The starting design was a helical minibinder of 75 residues that laid its third and fourth helices across the loops of its target, a pentapeptide repeat-containing protein from Chloroflexota.

Target sequence: MCYKIVNNYQTMNKEEKIVKLGKNYINDWIKKNPNKRFDLSNLSFEGVDFSGWRFSKSSFNNSKFINCDFSNSDLSEVSALGVDFTGSKFIKSALYRANLSRSICIDVNFENAWLYRCVFTNSKIINCNFHLAKIQKVRWPVGFRLD

Starting sequence: GIEKLMRLLRENGAKDEERLDEFEKLLEEYQAAKAAGNEAKADAAERKVVAYFEEFRQQGHVNAEIEDEFFKLVQ

Predicted structure:
């Protein structure tokens, strides 16, 4: 077994720093910066528990969130252009007016998610669960049909 | 309607009366704007009521019945 050197904070990548800061940091930042977007763009996360985090109005543009858990989170009005959410969960999450244009949603669980006015223009949606989701006024990709 | 939602929120632990009063007022503005066909005013009010509701949810004051009542009002 190879010995692993534990990285200190100064050597952590941006993804690791955000995860370590935790959900209260982002919530506090958003409250102090009501006219700005918290920037989570161009990042890559895998297997991260974001449940209950508040990302309202943040930018996720061009990020990857692979097999991440956003259950019970607030993603209202996030900009998620070109995001890859493959394998992620949004159970009981709020995606009110979230913009997921050009996103990749493969094997995503949106069960009971609040998708009212959510935008999926030009997105890839494959094998996703929308059971009990609130989908009124969702903008779907051309040709997409729910079950 | 609005009265039932506000009662349920208070019963489920919401105690910030200033925030509750603001939320109720915004819900009334939203419904009035929708009834009047004023889309711009309804849209602005909608964003505000959703932001207030999400705050109550994050504070643990929203159960399934409360969600159902809110979604009936905002659709």
């Amino acid at each position: 077994m190879c010995y692993k050197i534990v990285n200190n904070y100064q050597t952590m990548n941006k993804e690791e720093k955000i995860v370590k800061l935790g959900k209260n940091y982002i919530n506090d930042w958003i409250k102090k910066n009501p006219n700005k977007r918290f920037d989570l763009s161009n990042l890559s996360f895998e297997g991260v528990d974001f449940s209950g985090w508040r990302f309202s109005k943040s930018s996720f543009n061009n990020s990857k969130f692979i097999n991440c858990d956003f259950s019970n989170s607030d993603l209202s009005e996030v900009s998620a252009l070109g995001v890859d959410f493959t394998g992620s969960k949004f159970i009981k999450s709020a995606l009110y007016r979230a913009n997921l244009s050009r996103s990749i949603c493969i094997d995503v669980n949106f069960e009971n998610a609040w998708l009212y006015r959510c935008v999926f223009t030009n997105s890839k949606i494959i094998n996703c669960n929308f059971h009990l989701a609130k989908i009124q006024k969702v903008r779907w990709p051309v040709g997409f049909r729910l079950d | 309607g609005i009265e039932k939602l506000m009662r349920l929120l208070r019963e489920n632990g919401a105690k910030d009366e200033e925030r509750l009063d603001e939320f109720e007022k915004l819900l009334e503005e939203y419904q009035a704007a929708k009834a009047a066909g004023n889309e711009a005013k309804a849209d602005a009010a909608e964003r505000k009521v959703v932001a207030y509701f999400e705050e109550f949810r994050q504070q643990g004051h929203v159960n399934a019945e409360i969600e159902d009542e809110f979604f009936k009002l905002v659709q």

Binder Val50, Phe70 and Phe71 rested on an aromatic patch formed by target Tyr96 and Trp114. Around it, binder Asp43, Glu46, Arg47 and Glu55 formed salt bridges. All structures and effects on binding were computed, and none was tested experimentally. Each candidate was made from the running best, initially the starting design, and its mutations were kept only where stated.

Mutating glutamate 46 to tyrosine and glutamine 75 to phenylalanine was predicted to impair binding severely. No reliable binding arrangement emerged. On helix 3, Glu46 had formed hydrogen bonds with target Tyr96 and Tyr116 and salt bridges with target Arg97 and Arg117, whereas the terminal Gln75 only grazed the target. Loss of the carboxylate was a plausible cause, although neither mutation was tested alone.

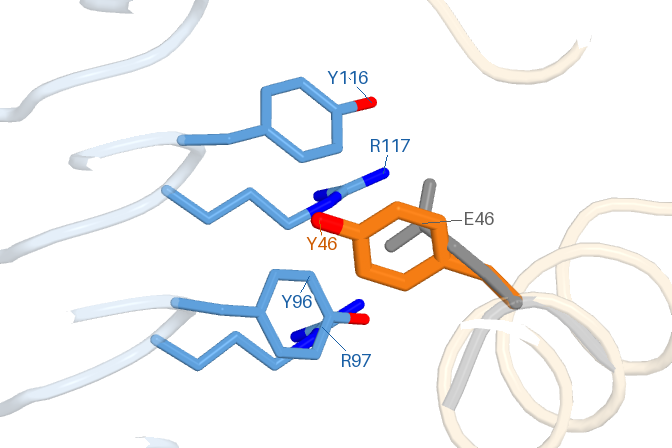
Glutamate 46 (gray) to tyrosine (orange), overlaid on the earlier pose, with target Tyr96, Arg97, Tyr116 and Arg117 (blue). Here and below, any dashes link polar atoms that lie close in one sampled model; a bond that most other predictions lack is treated as absent in the text.

Changing valine 50 to phenylalanine greatly increased predicted affinity, and this candidate became the running best. The valine, on helix 3, had touched target Tyr96 and Trp114, while the larger ring lay against Tyr96 and Tyr116. Target Trp114 lost binder Phe70 but gained Phe53, Arg57 and a hydrogen bond from Glu67. The benefit may have reflected both aromatic packing and this wider rearrangement.

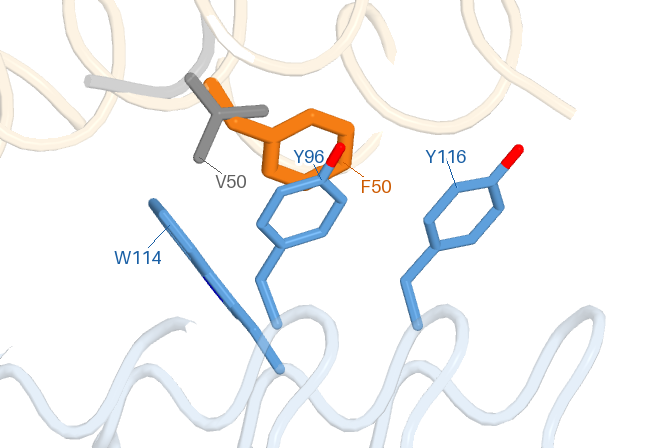
Valine 50 to phenylalanine, with target Tyr96, Trp114 and Tyr116.

The combination of arginine 57 to asparagine and phenylalanine 71 to threonine was strongly disfavored by the calculation. Arg57 had reached from helix 3 to hydrogen-bond with the target backbone at Ser73 and Lys92 and lie against Trp114, whereas asparagine made no lasting contact. On helix 4, threonine retained little of the packing of Phe71 against target Trp114, Tyr116 and Lys134. Both replacements were probably too short.

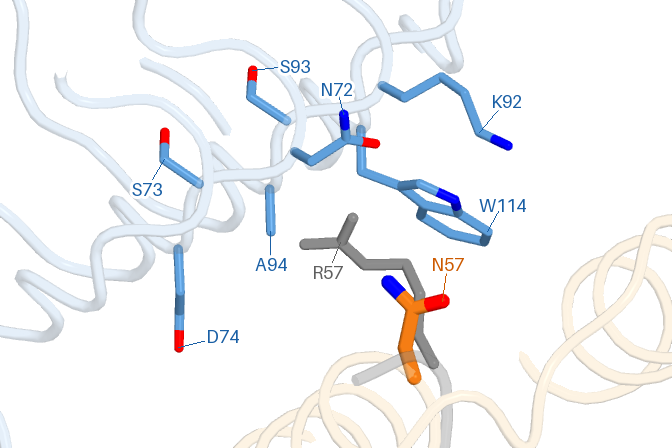
Arginine 57 to asparagine, with target Ser73, Lys92 and Trp114.

Mutating glutamine 58 to arginine and glutamate 67 to valine left predicted affinity about the same. Binder Arg58 gained a hydrogen bond to the backbone of target Gly52 but brought positive charge near target Arg54. On helix 4, Val67 still touched target Trp114, without the glutamate's hydrogen bond or its contact with target Lys134. Gains and losses may have cancelled.

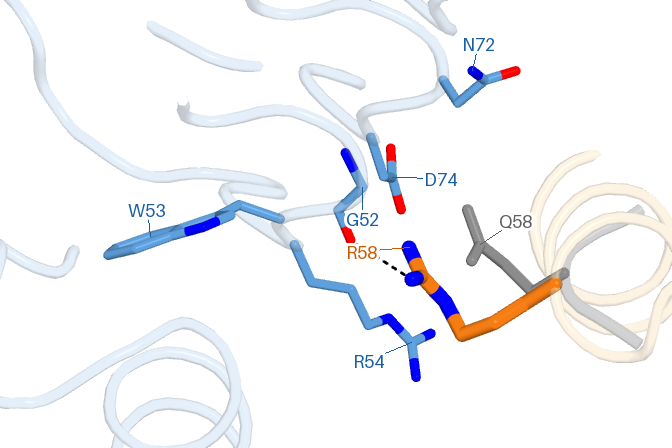
Glutamine 58 to arginine, with target Gly52 and Arg54.

Predicted affinity fell sharply for the candidate carrying arginine 47 to tyrosine and arginine 57 to aspartate. The binder could not be placed with confidence. These helix 3 mutations removed the side chains responsible for a salt bridge to target Glu77 and for hydrogen bonds to the target backbone, respectively, and either loss could have mattered.

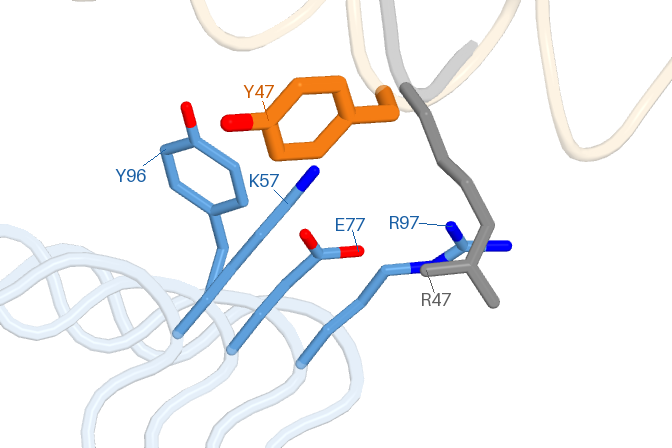
Arginine 47 to tyrosine, with target Glu77, Tyr96 and Arg97.

Pairing arginine 57 to glutamate with glutamate 67 to leucine was predicted to weaken binding greatly. The modeled arrangement was too uncertain to assign new contacts. Chemically, glutamate could not replace arginine as a hydrogen-bond donor to the target backbone, nor could leucine accept a hydrogen bond from target Trp114.

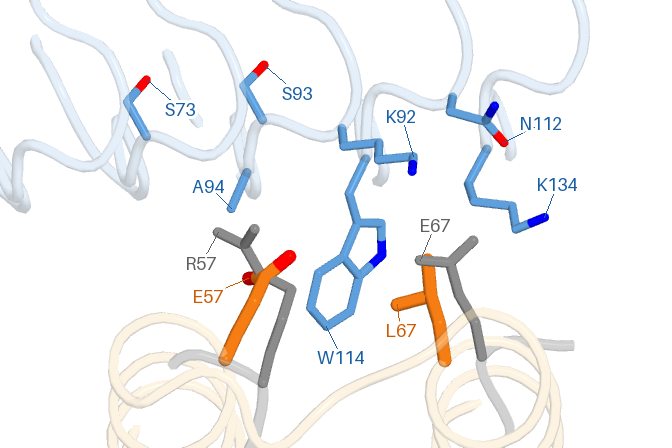
Arginine 57 to glutamate and glutamate 67 to leucine, with target Ser73, Lys92, Trp114 and Lys134.

With aspartate 43 changed to glycine and glutamine 75 to histidine, predicted affinity decreased. Glycine gave up the salt bridge to target Arg97 and may also have loosened helix 3. The terminal histidine, like the glutamine before it, only brushed the target, suggesting that binder position 43 was the likelier source of the loss.

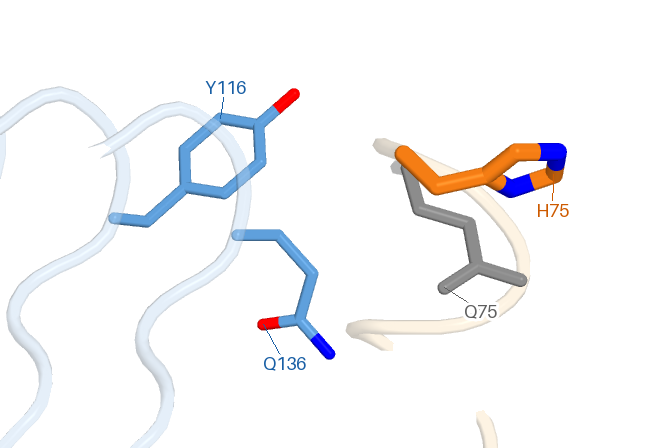
Glutamine 75 to histidine, with target Tyr116 and Gln136.

Mutation of glutamate 54 to isoleucine made no appreciable difference to predicted binding. It removed a negative charge on helix 3 from beside target Asp74 and extended packing to target Ala94 and Trp114. However, binder Arg57 lost its hydrogen bond to target Ser73, which perhaps offset those gains.

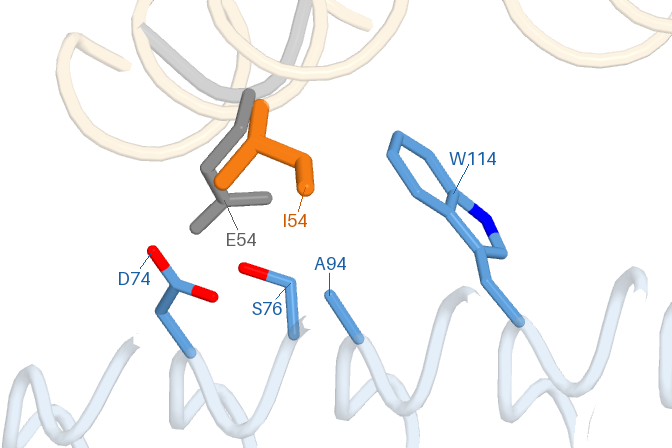
Glutamate 54 to isoleucine, with target Asp74, Ala94 and Trp114.

Glutamate 54 to isoleucine together with glutamate 67 to valine was predicted to improve binding, and both entered the running best. Each placed a branched hydrophobic side chain against target Trp114, and this time binder Arg57 kept its backbone hydrogen bonds. Neither earlier candidate carrying one of these mutations had been favored, so the benefit appeared to depend on the combination.

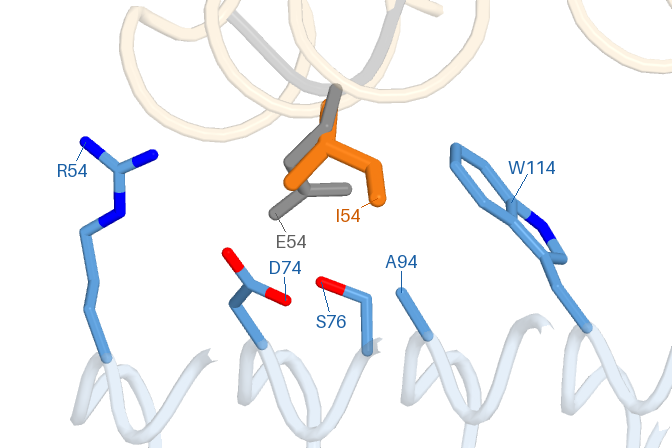
Glutamate 54 to isoleucine, with target Arg54, Asp74, Ala94 and Trp114.

Changing aspartate 68 to asparagine was essentially neutral in the calculation. A salt bridge from helix 4 to target Lys134 became a hydrogen bond, suggesting that an uncharged polar partner was sufficient there.

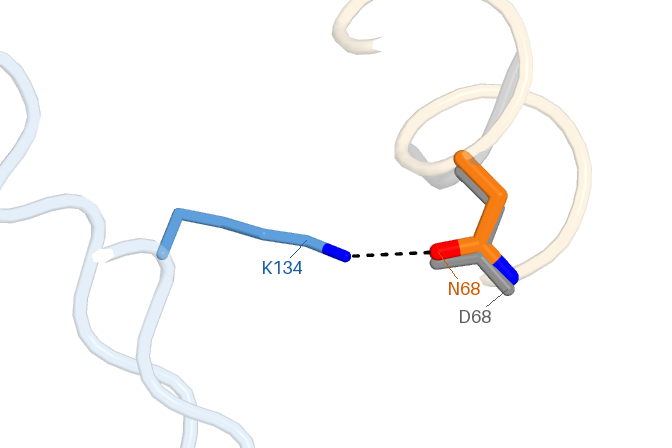
Aspartate 68 to asparagine, with target Lys134.

A candidate with aspartate 43 to glutamine and phenylalanine 71 to aspartate showed a large decrease in predicted affinity. Binder Gln43 replaced the salt bridge to target Arg97 with a hydrogen bond. Binder Asp71 hydrogen-bonded to target Tyr116 but lost the ring's packing, and the salt bridges from binder Glu46 to target Arg97 and binder Asp68 to target Lys134 disappeared. A small charged group probably suited the aromatic patch poorly, though its effect was not isolated.

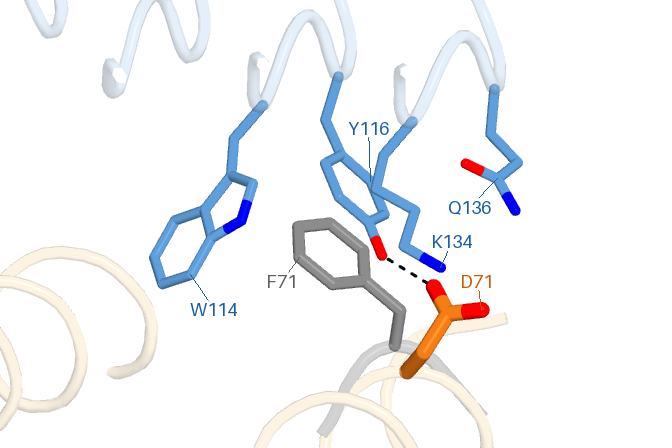
Phenylalanine 71 to aspartate, with target Trp114, Tyr116 and Lys134.

Isoleucine 54 to glycine, combined with arginine 57 to glutamate, was heavily disfavored by the calculation. Glycine had no side chain to cover target Asp74, Ala94 and Trp114. The glutamate still lay against Trp114 but no longer bonded to the target backbone, and binder Glu55 lost its salt bridge to target Arg54. This stretch of helix 3 thus seemed to lose both nonpolar and polar support.

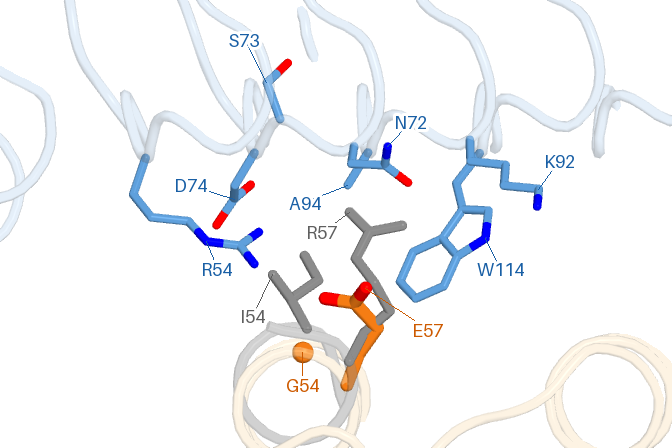
Isoleucine 54 to glycine and arginine 57 to glutamate, with target Ser73, Asp74, Lys92 and Trp114.

Mutating phenylalanine 50 to proline and isoleucine 54 to tyrosine was expected to impair binding substantially. No dependable model of the complex resulted. Proline removed the ring that had met target Tyr96 and Tyr116 and may have distorted helix 3, while tyrosine may have been too bulky beside target Ala94.

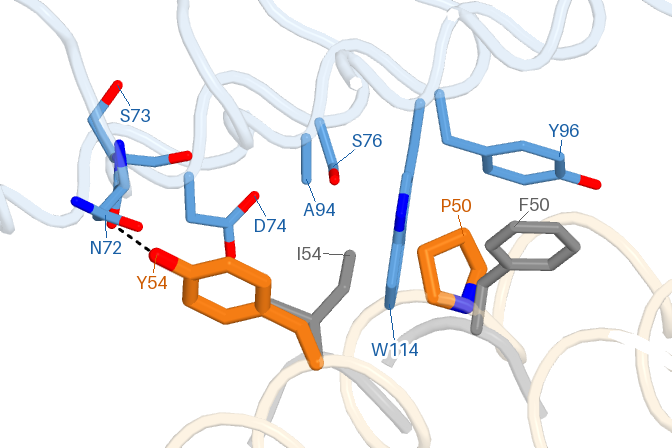
Phenylalanine 50 to proline and isoleucine 54 to tyrosine, with target Asp74, Ala94, Tyr96 and Trp114.

Predicted affinity was largely unchanged by phenylalanine 53 to isoleucine. Both side chains reached target Trp114 from helix 3, so an aromatic ring appeared unnecessary there. Several polar contacts shifted or disappeared, including the salt bridge from binder Glu55 to target Arg54, with no evident net cost.

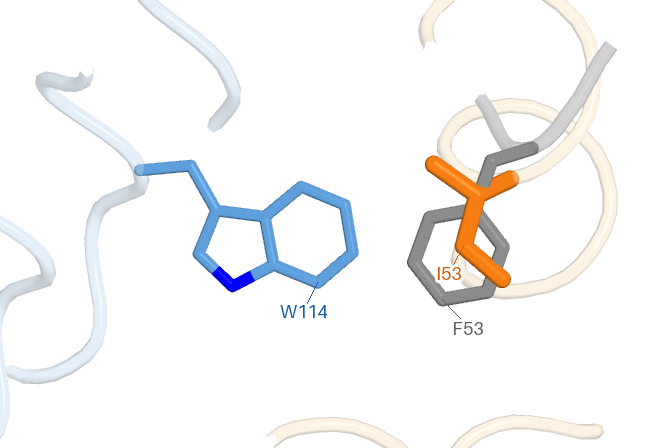
Phenylalanine 53 to isoleucine, with target Trp114.

Glutamine 58 to methionine with valine 74 to methionine was favored by the calculation and became the running best. On helix 3, Met58 kept the contact with target Arg54 and also reached Gly52 and Asp74. On helix 4, Met74 retained a backbone hydrogen bond to target Tyr116 and added packing against it. The flexible nonpolar side chains probably filled out the interface edges, but their contributions were not separated.

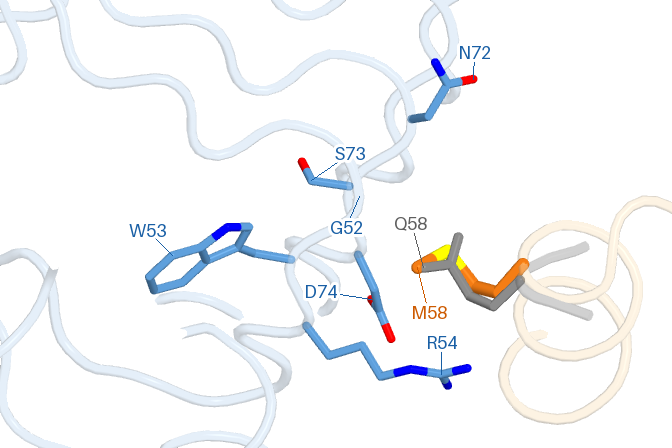
Glutamine 58 to methionine, with target Gly52, Arg54 and Asp74.

Changing phenylalanine 50 to tyrosine sharply reduced predicted affinity. The ring still met target Tyr96 and Tyr116, although binder Met74 no longer packed against the latter. These contacts did not explain so large a loss, and a cost of burying the added hydroxyl was only one possibility.

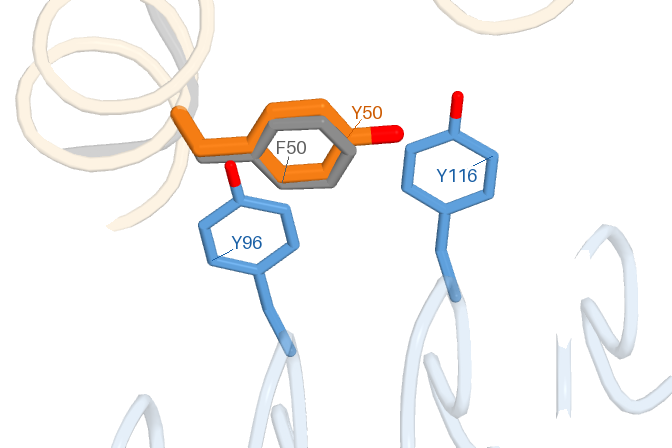
Phenylalanine 50 to tyrosine, with target Tyr96 and Tyr116.

Reverting phenylalanine 50 to valine was predicted to impair binding greatly. The smaller side chain touched target Tyr96 but fell short of Tyr116, and binder Arg57 lost its hydrogen bond to target Ser73. This supported the inference that a nonpolar ring spanning both tyrosines suited the site.

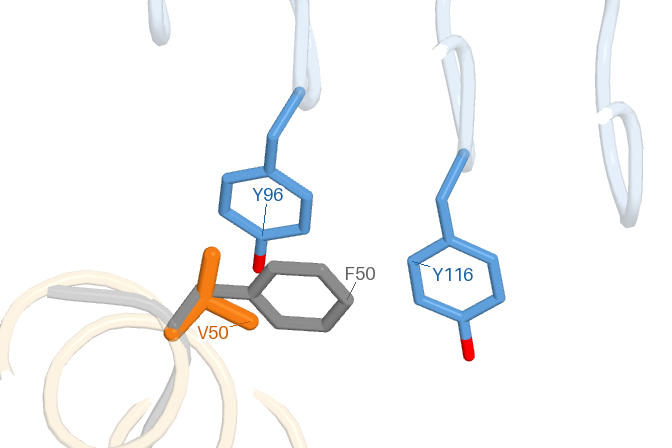
Phenylalanine 50 to valine, with target Tyr96 and Tyr116.

The candidate bearing isoleucine 54 to leucine and methionine 74 to histidine was disfavored by the calculation. Leucine retained target Asp74, Ala94 and Trp114 as partners, and histidine preserved the interactions with target Tyr116. The contacts therefore offered little explanation, though side-chain shape or polarity may have mattered.

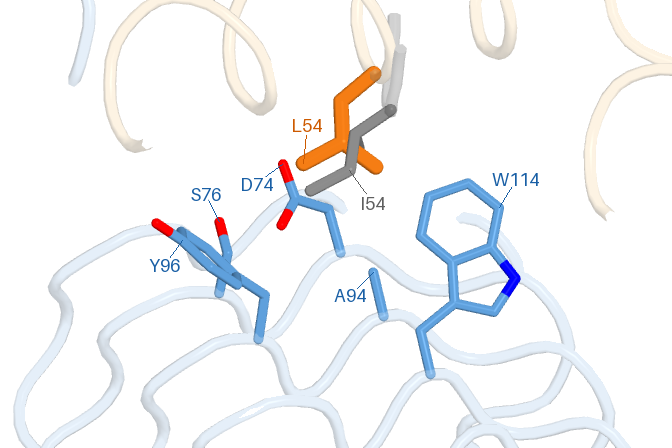
Isoleucine 54 to leucine, with target Asp74, Ala94 and Trp114.

Mutation of glutamate 46 to asparagine lowered predicted affinity. The hydrogen bonds to target Tyr96 and Tyr116 survived, but the salt bridges to target Arg97 and Arg117 were lost along with the side chain's packing. The site apparently rewarded glutamate's charge and reach beyond hydrogen bonding alone.

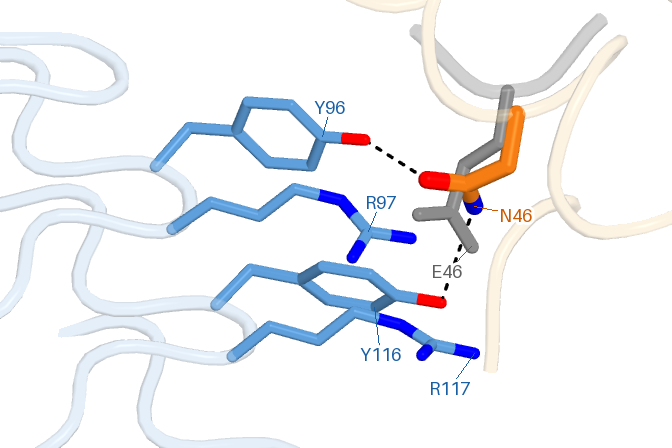
Glutamate 46 to asparagine, with target Tyr96, Arg97, Tyr116 and Arg117.

The best design overall carried valine 50 to phenylalanine, glutamate 54 to isoleucine, glutamine 58 to methionine, glutamate 67 to valine and valine 74 to methionine. Its interface was modeled with confidence, and it was predicted to bind far better than the starting design.

Final sequence: GIEKLMRLLRENGAKDEERLDEFEKLLEEYQAAKAAGNEAKADAAERKVFAYFIEFRMQGHVNAEIVDEFFKLMQ

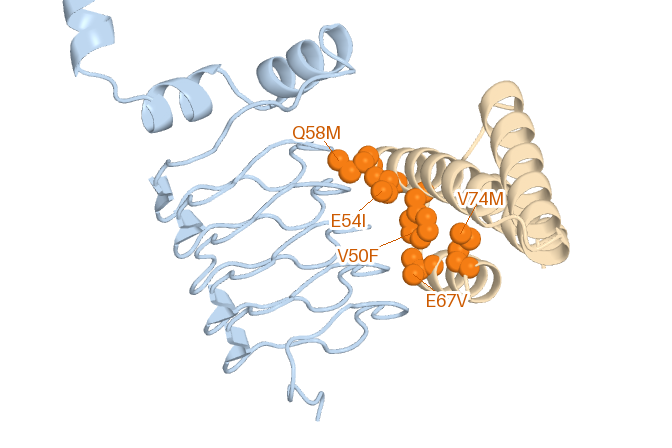
The final complex, with the target in pale blue, the binder in pale orange and the mutated side chains as orange spheres.

Overall, the predictions favored a binder that covered target Tyr96, Trp114 and Tyr116 with nonpolar side chains. Phenylalanine at binder position 50 had the clearest support, since both valine and tyrosine were strongly disfavored in single mutations. Evidence from paired mutations supported Phe71, the branched Ile54 and Val67 together, and methionines at positions 58 and 74. Around this core, the predictions favored binder Glu46 facing target Arg97 and Arg117 and, less directly, binder Arg57 bonding to the target backbone and the salt bridges of binder Asp43 and Arg47. Position 53 tolerated isoleucine, and position 68 tolerated asparagine. The calculations argued against removing the charge at 46, placing short or acidic residues at 57 or small polar ones at 71, and introducing glycine or proline on the binding face of helix 3.